# Nanobody mutations against a DUF86 domain-containing protein

The target was a DUF86 domain-containing protein from Methylocystaceae.

Target sequence: MRRKTPLAPVGHMLESAVLALSYVEGMSKDDFVADRRTRQAVVMNLLIIGEMAGRLARDHNEFCAKYPDAPWLKMTSMRNRIAHGYFELDLDIVWDTVNYSLPELIAFLEPIHKELLRQDSRC

Starting nanobody, numbered sequentially along the chain: EVQLVESGGGLVQAGGSLRLFCAASGFTFSSYRYAWLRQAPGKRREWVALIRRKGGTLYADSVKDRFTISRDNAKNTVSLQMNSLKPEDTAIYFCARADWIAYDLWGQGTQVTVSS

This is the structural model for those sequences.
Amino acid sequence: MRRKTPLAPVGHMLESAVLALSYVEGMSKDDFVADRRTRQAVVMNLLIIGEMAGRLARDHNEFCAKYPDAPWLKMTSMRNRIAHGYFELDLDIVWDTVNYSLPELIAFLEPIHKELLRQDSRC
Amino acid sequence: EVQLVESGGGLVQAGGSLRLFCAASGFTFSSYRYAWLRQAPGKRREWVALIRRKGGTLYADSVKDRFTISRDNAKNTVSLQMNSLKPEDTAIYFCARADWIAYDLWGQGTQVTVSS
Repeated sequence: MRRKTPLAPVGHMLESAVLALSYVEGMSKDDFVADRRTRQAVVMNLLIIGEMAGRLARDHNEFCAKYPDAPWLKMTSMRNRIAHGYFELDLDIVWDTVNYSLPELIAFLEPIHKELLRQDSRC
Repeated sequence: EVQLVESGGGLVQAGGSLRLFCAASGFTFSSYRYAWLRQAPGKRREWVALIRRKGGTLYADSVKDRFTISRDNAKNTVSLQMNSLKPEDTAIYFCARADWIAYDLWGQGTQVTVSS
């Protein structure tokens, strides 16, 4: 039986966070600012994170309520802000988010994702 | 009432020190990262320093080891201690609040003038 659970959106968030972090590996901030391809790839993964956070908040609000310290609403609103204001992003903030906020998100999501996988395999 | 208000600017001799303050109101201060930026006459606004929710800091190369950003979650303030000031530090200094992708709240700015 396939159930609608937070597994898929959590998995997508985790994958996108890991990808975005990997894309800036070995770069300075100046390298990132100058590299349009990397900036676009990073921002696309941030958009996916925001979209999946919105899906969790909409479809799995009880799951989000178990983790009130996570910035669900900030991540959710990020998707729309990227879509409406891509050229107005502050690259120094995007850089800091990828290097310092995404590792926190990964550490938060990894154990949750592992538990969700375990629960899904018991079906 | 959601606002940031800078203070502490003024005229100071080269080599001197100055401490800027940024008072926040109308939102949950501890939930955000904050930055100082500056704009010299005829120049683009440039980033100076950032402080993260948990206190980690980052500095522009031009101010590293001279400036110190700090935050006081009990007083809802961000501070910038500026030491060994140079004439090129002359600018309007802005406090800004950051979300994950952009600065979304700005103060009005406070003038810092460093005389030779």

All structures and binding outcomes here were predicted by computation, and none was measured in an assay.

## Trial 1: R to V at position 52

The binder's R52, in CDR2, lay against the target's D96 and Y100 and formed a salt bridge with D96. Changing it to valine was predicted to be very harmful. The model could not place the variant reliably, probably because a short, branched hydrocarbon offered neither the reach nor the charge of arginine.

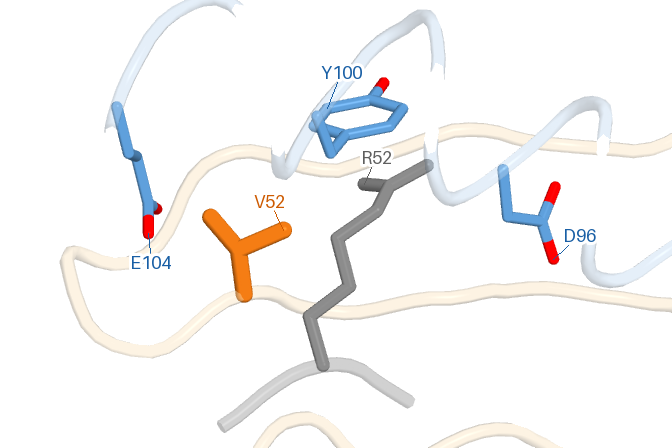
R to V at position 52 beside the target's D96, Y100 and E104, with the old side chain gray, the new one orange and target residues blue. Each close-up shows one of several predicted models, with close polar atoms joined by dashes; some don't hold up in repeat predictions, and the text doesn't count them.

## Trial 2: R to E at position 52

The same arginine, the partner of the target's D96, became glutamate. This variant was far less likely to bind, by the model, and its position on the target was uncertain. Glutamate would have put a negative charge beside D96, plausibly turning attraction into repulsion.

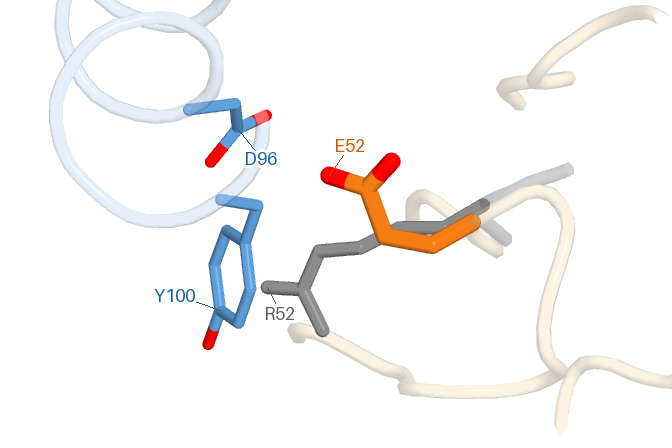
R to E at position 52, with the target's D96 and Y100.

## Trial 3: I to L at position 101 and A to V at position 102

In CDR3, the binder's I101 nestled among the target's M78, R81, I82, L89 and V94 and made a backbone-to-backbone hydrogen bond with D90. Its neighbor A102 only grazed the target's R81, D90 and I93. Together the mutations were expected to hurt badly, and no dependable complex emerged. Leucine branches differently from isoleucine and valine is bulkier than alanine, so either could have spoiled a close fit.

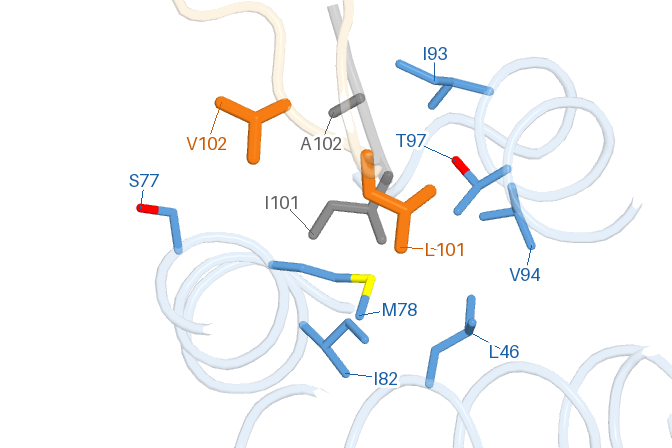
I to L at position 101 and A to V at position 102, with target residues including M78, I82, I93 and V94.

## Trial 4: R to Y at position 52 and Y to W at position 103

The binder's R52 paired with the target's D96. Its Y103, in CDR3, rested on the target's D90, D92 and I93 and hydrogen-bonded to both aspartates. The double mutant was much less likely to bind, by the model, which found no convincing placement. Losing the arginine could have been enough, so the effect of the larger ring at 103 remained unknown.

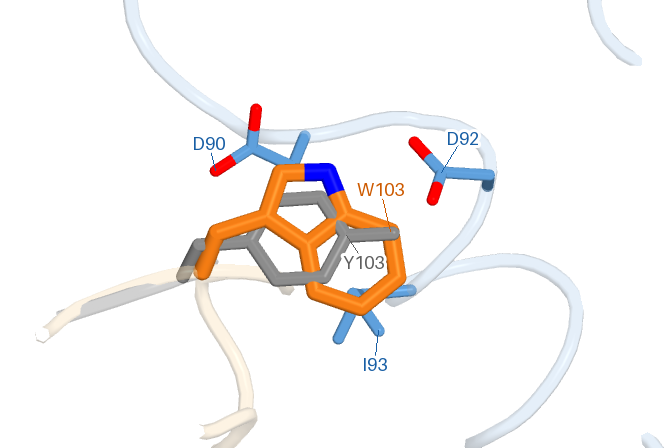
Y to W at position 103, overlaid on the earlier design's pose, with the target's D90, D92 and I93.

## Trial 5: A to P at position 98 and A to S at position 102

Both alanines belonged to the binder's CDR3, where A98 leaned on the target's I93 and A102 skimmed R81, D90 and I93. The pair was predicted to be helpful and was carried forward as the best design so far.

P98 kept the I93 contact, and S102 hydrogen-bonded to the target's D90. The gain came despite the loss of hydrogen bonds from the binder's S31 to K74 and from Y103 to D90 and D92. Proline may have stiffened the loop while serine suited its polar surroundings, but neither was tried alone.

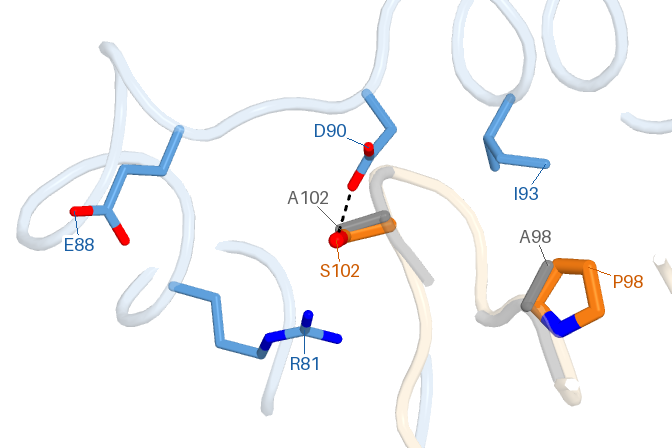
A to P at position 98 and A to S at position 102, with the target's R81, E88, D90 and I93.

## Trial 6: L to V at position 50 and D to E at position 104

The binder's L50, in CDR2, sat against the target's D96, while its D104, in CDR3, had no lasting target contact. These mutations were expected to hurt considerably. V50 only brushed I93 and D96, and the new glutamate stayed unengaged, although the binder's S102 gained a hydrogen bond to R81. Looser packing at 50 seemed the likelier cause.

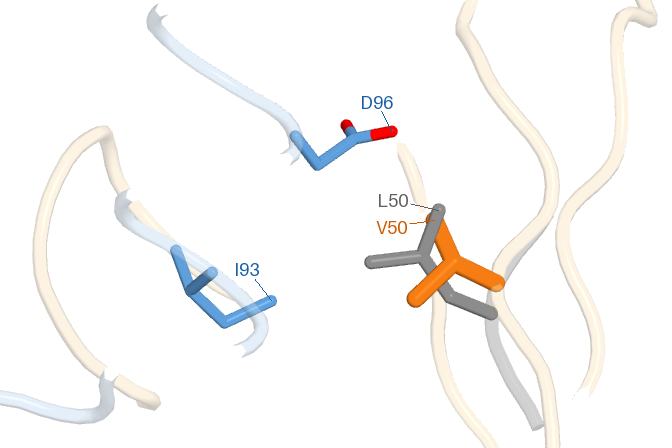
L to V at position 50, with the target's I93 and D96.

## Trial 7: R to S at position 52

Serine replaced the binder arginine that spanned the target's D96 and Y100. The predicted effect was severely harmful, and the model settled on no trustworthy arrangement. A small hydroxyl group presumably could replace neither the salt bridge nor the long surface lying against Y100.

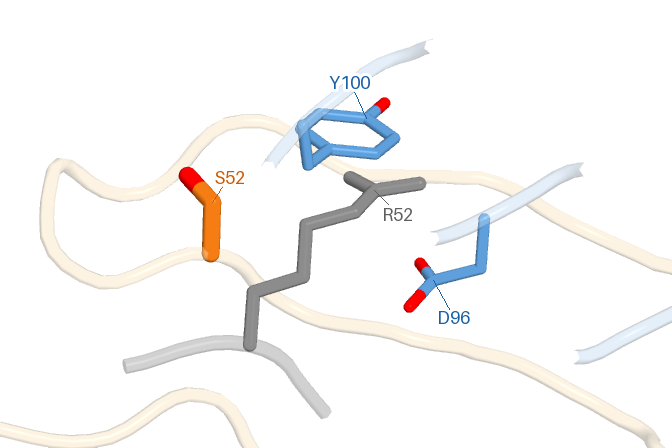
R to S at position 52, with the target's D96 and Y100.

## Trial 8: R to K at position 52 and D to A at position 104

Lysine kept the positive charge with which the binder's R52 met the target's D96, and alanine replaced the binder's noncontacting D104. By the model, binding became far less likely, with no reliable docking. Charge alone may have been insufficient, since lysine lacks arginine's flat, multiply hydrogen-bonding tip, though the alanine could also have contributed.

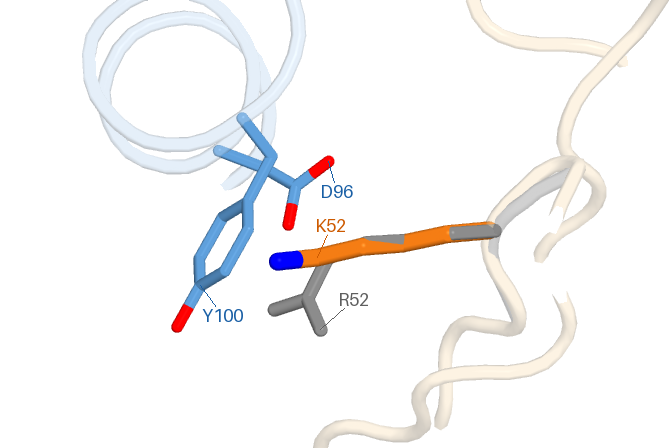
R to K at position 52, overlaid on the earlier design's pose, with the target's D96 and Y100.

## Trial 9: W to F at position 100

The binder's W100, in CDR3, covered the target's M75, M78, T97, S101, L102 and L105, and its backbone hydrogen-bonded to T97. Phenylalanine was predicted to be strongly harmful in this design. The model gave no credible complex, so there were no new contacts to explain the result.

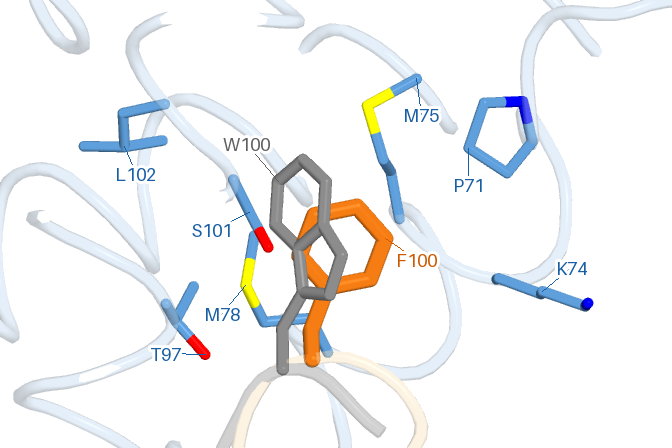
W to F at position 100, with target residues including M75, M78, T97 and S101.

## Trial 10: L to S at position 58

The binder's L58, in CDR2, made only glancing contact with the target's W95. Serine was expected to help, and this variant became the best design so far. S58 lightly touched the target's D96, and the binder's S102 gained a hydrogen bond to the backbone of E88. A small polar residue may have suited this edge better than a poorly buried leucine, although such faint contacts explained little.

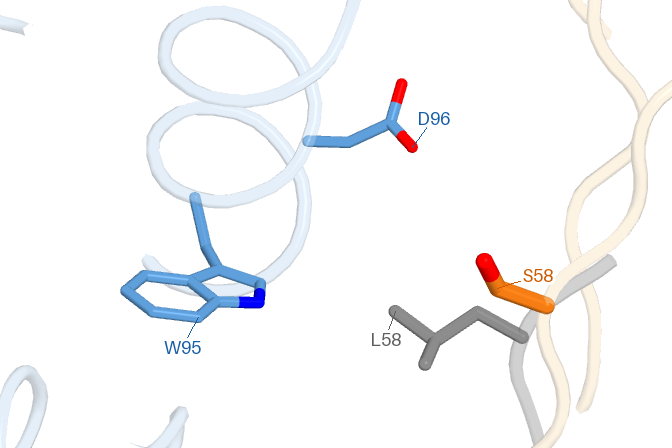
L to S at position 58, with the target's W95 and D96.

## Trial 11: R to K at position 52 and S to V at position 102

The binder's R52 bridged to the target's D96 and lay along Y100, while S102 bonded to the target's E88 backbone. With both replaced, the design was much less likely to bind, by the model.

K52 retained Y100 but lost D96, and V102 rested against R81 without the hydrogen bond. The binder's R33 moved from the target's T97 to Y100 and S101, its W47 met K29, and its Y32 and L50 lost their contacts. The two lost polar links may have let the whole nanobody shift.

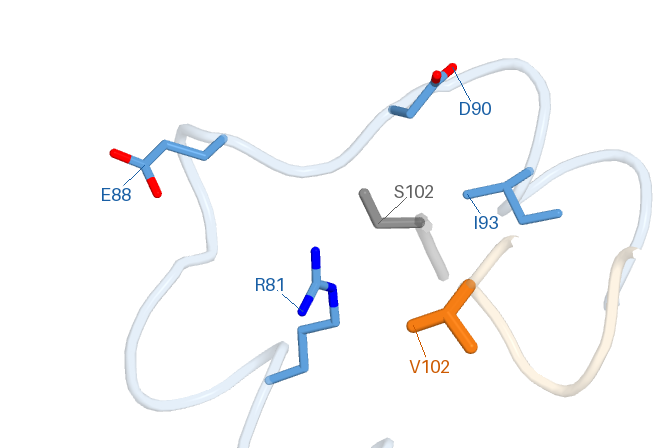
S to V at position 102, with the target's R81, E88, D90 and I93.

## Trial 12: S to G at position 31 and D to F at position 99

The binder's S31, in CDR1, just reached the target's K74, and D99, in CDR3, formed a salt bridge with R81. The combination was predicted to be harmless but no real improvement, and it was not kept.

G31 made no persistent contact, while F99 lay against the target's P71, K74 and M75. The binder's Y103 bonded to D90 and S102 leaned on R81, but the I101 and S102 hydrogen bonds and the Y32 contact disappeared. The binder's R97 also came near the like-charged K74. New packing may have roughly offset these costs.

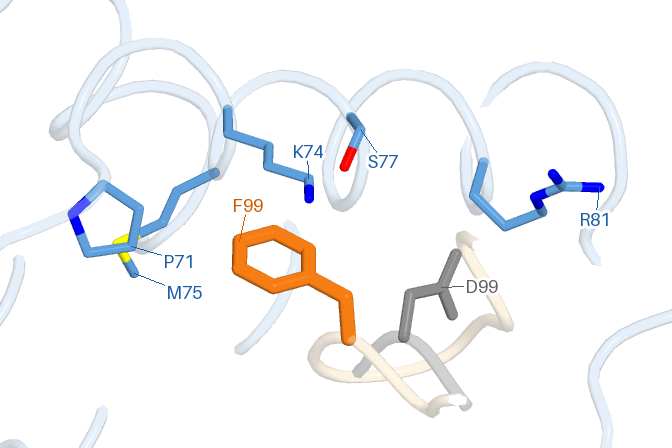
D to F at position 99, with target residues including P71, K74, M75 and R81.

## Trial 13: D to W at position 99

This time the binder's D99, salt-bridged to the target's R81, was changed alone. Tryptophan was expected to hurt. It contacted P71 and K74 but not M75, with much the same gains and losses elsewhere as phenylalanine. The bigger ring perhaps repaid less of the lost salt bridge, though the earlier mutation at 31 clouded the comparison.

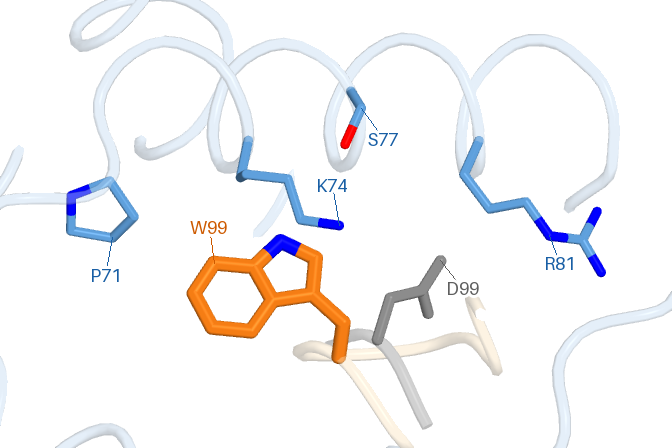
D to W at position 99, with the target's P71, K74, S77 and R81.

## Trial 14: L to A at position 50

Alanine replaced the binder leucine that pressed against the target's D96. The model made this variant far less likely to bind. A50 scarcely reached D96, and CDR3 rearranged: the binder's I101 and S102 lost their bonds to D90 and E88, S102 bonded to R81, and D99 and W100 met K74. As with valine, a shorter side chain apparently left the interface poorly supported.

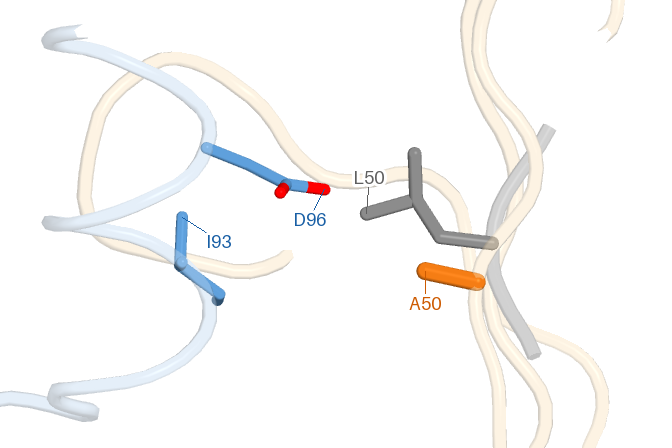
L to A at position 50, with the target's I93 and D96.

## Trial 15: W to F at position 100 and D to E at position 104

The binder's W100 occupied the patch around the target's M75, M78 and T97, and its D104 made no steady contact. Together the mutations were predicted to be helpful, and both entered the best design so far.

F100 kept the target's M75, M78, T97 and S101 and the backbone hydrogen bond, while exchanging L102 and L105 for P71 and K74. The binder's E104 grazed R81. Phenylalanine had fared very poorly in trial 9, so its value appeared to depend on E104, S58 or both. The contacts did not explain the reversal.

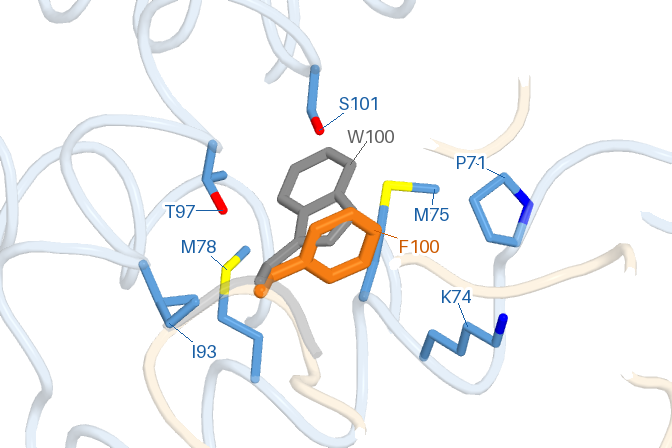
W to F at position 100, with target residues including P71, K74, M75, M78 and T97.

## Trial 16: R to Y at position 53 and Y to Q at position 103

The binder's R53, in CDR2, formed a salt bridge with the target's E104, and Y103 lay over the target's D90 and I93. This pair was expected to hurt greatly, and the variant could not be docked with confidence. It removed both a charge pair and an aromatic surface, and either loss could have been responsible.

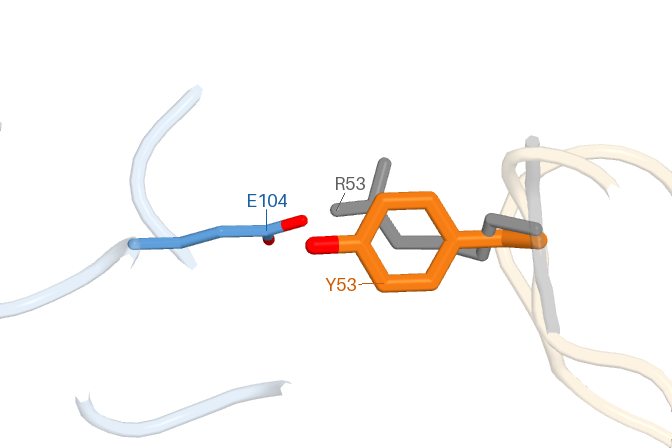
R to Y at position 53, overlaid on the earlier design's pose, with the target's E104.

## Trial 17: Y to F at position 103

Phenylalanine removed only the hydroxyl from the binder ring resting on the target's D90 and I93. The mutation was predicted to be highly harmful and left the binding geometry unresolved. The hydroxyl may have suited the acidic surroundings, but Y103 had no steady hydrogen bond to the target in the best design so far, so its contacts did not account for the drop.

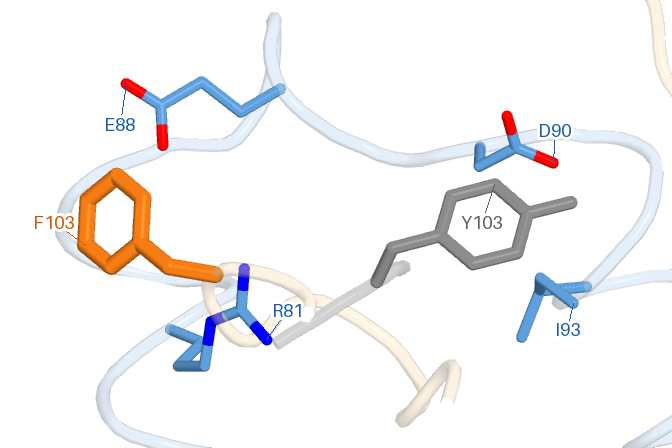
Y to F at position 103, overlaid on the earlier design's pose, with the target's R81, E88, D90 and I93.

## Trial 18: S to L at position 58 and Y to I at position 103

The binder's S58, in light contact with the target's D96, reverted to leucine, and isoleucine replaced the tyrosine covering D90 and I93. Binding was far less likely, by the model, and no placement was convincing. Both mutations were suspect, since one undid an earlier gain and the other removed tyrosine's ring and hydroxyl.

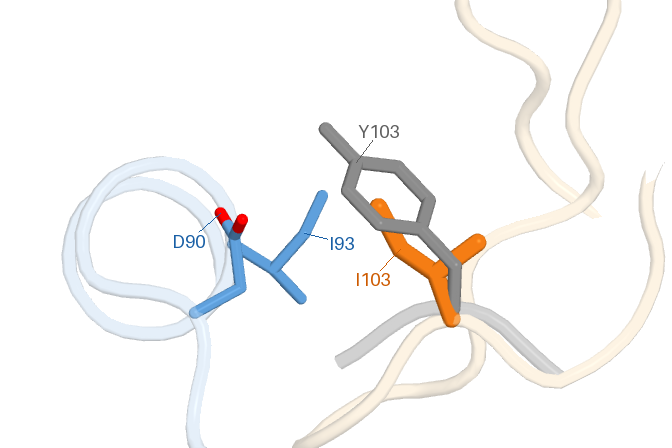
Y to I at position 103, overlaid on the earlier design's pose, with the target's D90 and I93.

## The final design and what the target favored

The best design overall came from trial 15. It carried L to S at position 58, A to P at 98, W to F at 100, A to S at 102 and D to E at 104. By the model, it was far more likely to bind than the starting nanobody, and its interface was predicted with confidence.

Final sequence: EVQLVESGGGLVQAGGSLRLFCAASGFTFSSYRYAWLRQAPGKRREWVALIRRKGGTSYADSVKDRFTISRDNAKNTVSLQMNSLKPEDTAIYFCARPDFISYELWGQGTQVTVSS

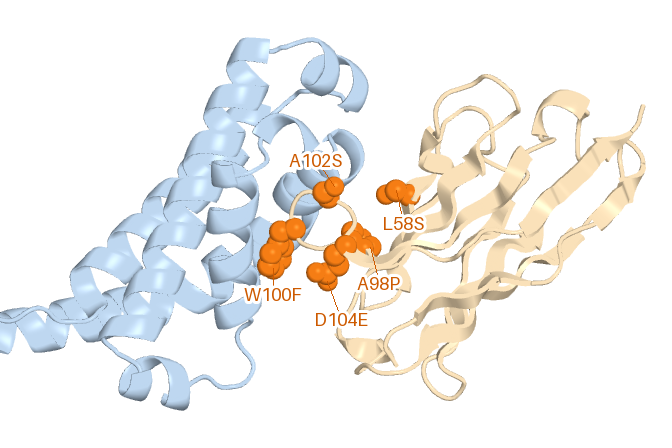
The whole final complex, with the target pale blue, the binder pale orange and side chains that differ from the start as orange spheres.

The predictions favored positive binder residues facing the target's helical acids, with R33 and R52 at D96 and R53 at E104. Arginine at 52 was the best-supported requirement, as every variant without it fared far worse. Beside it, leucine at 50 was favored over shorter side chains, and serine at 58 over leucine.

In CDR3, the predictions favored hydrophobic residues on the target's patch around M75, M78, I82 and V94. Isoleucine held position 101, though its only replacement came with a second mutation. An aromatic held 100, where phenylalanine was favored only alongside the binder's S58 and E104. Around them, the favored design placed P98 on the target's I93, D99 against R81, a small polar S102 by the E88 backbone and Y103 over D90 and I93.

The predictions argued against replacing the binder's R52, shortening L50, putting tryptophan at 99 or giving up Y103, even for phenylalanine. Valine at 102 was also suspect, although it was never tried alone.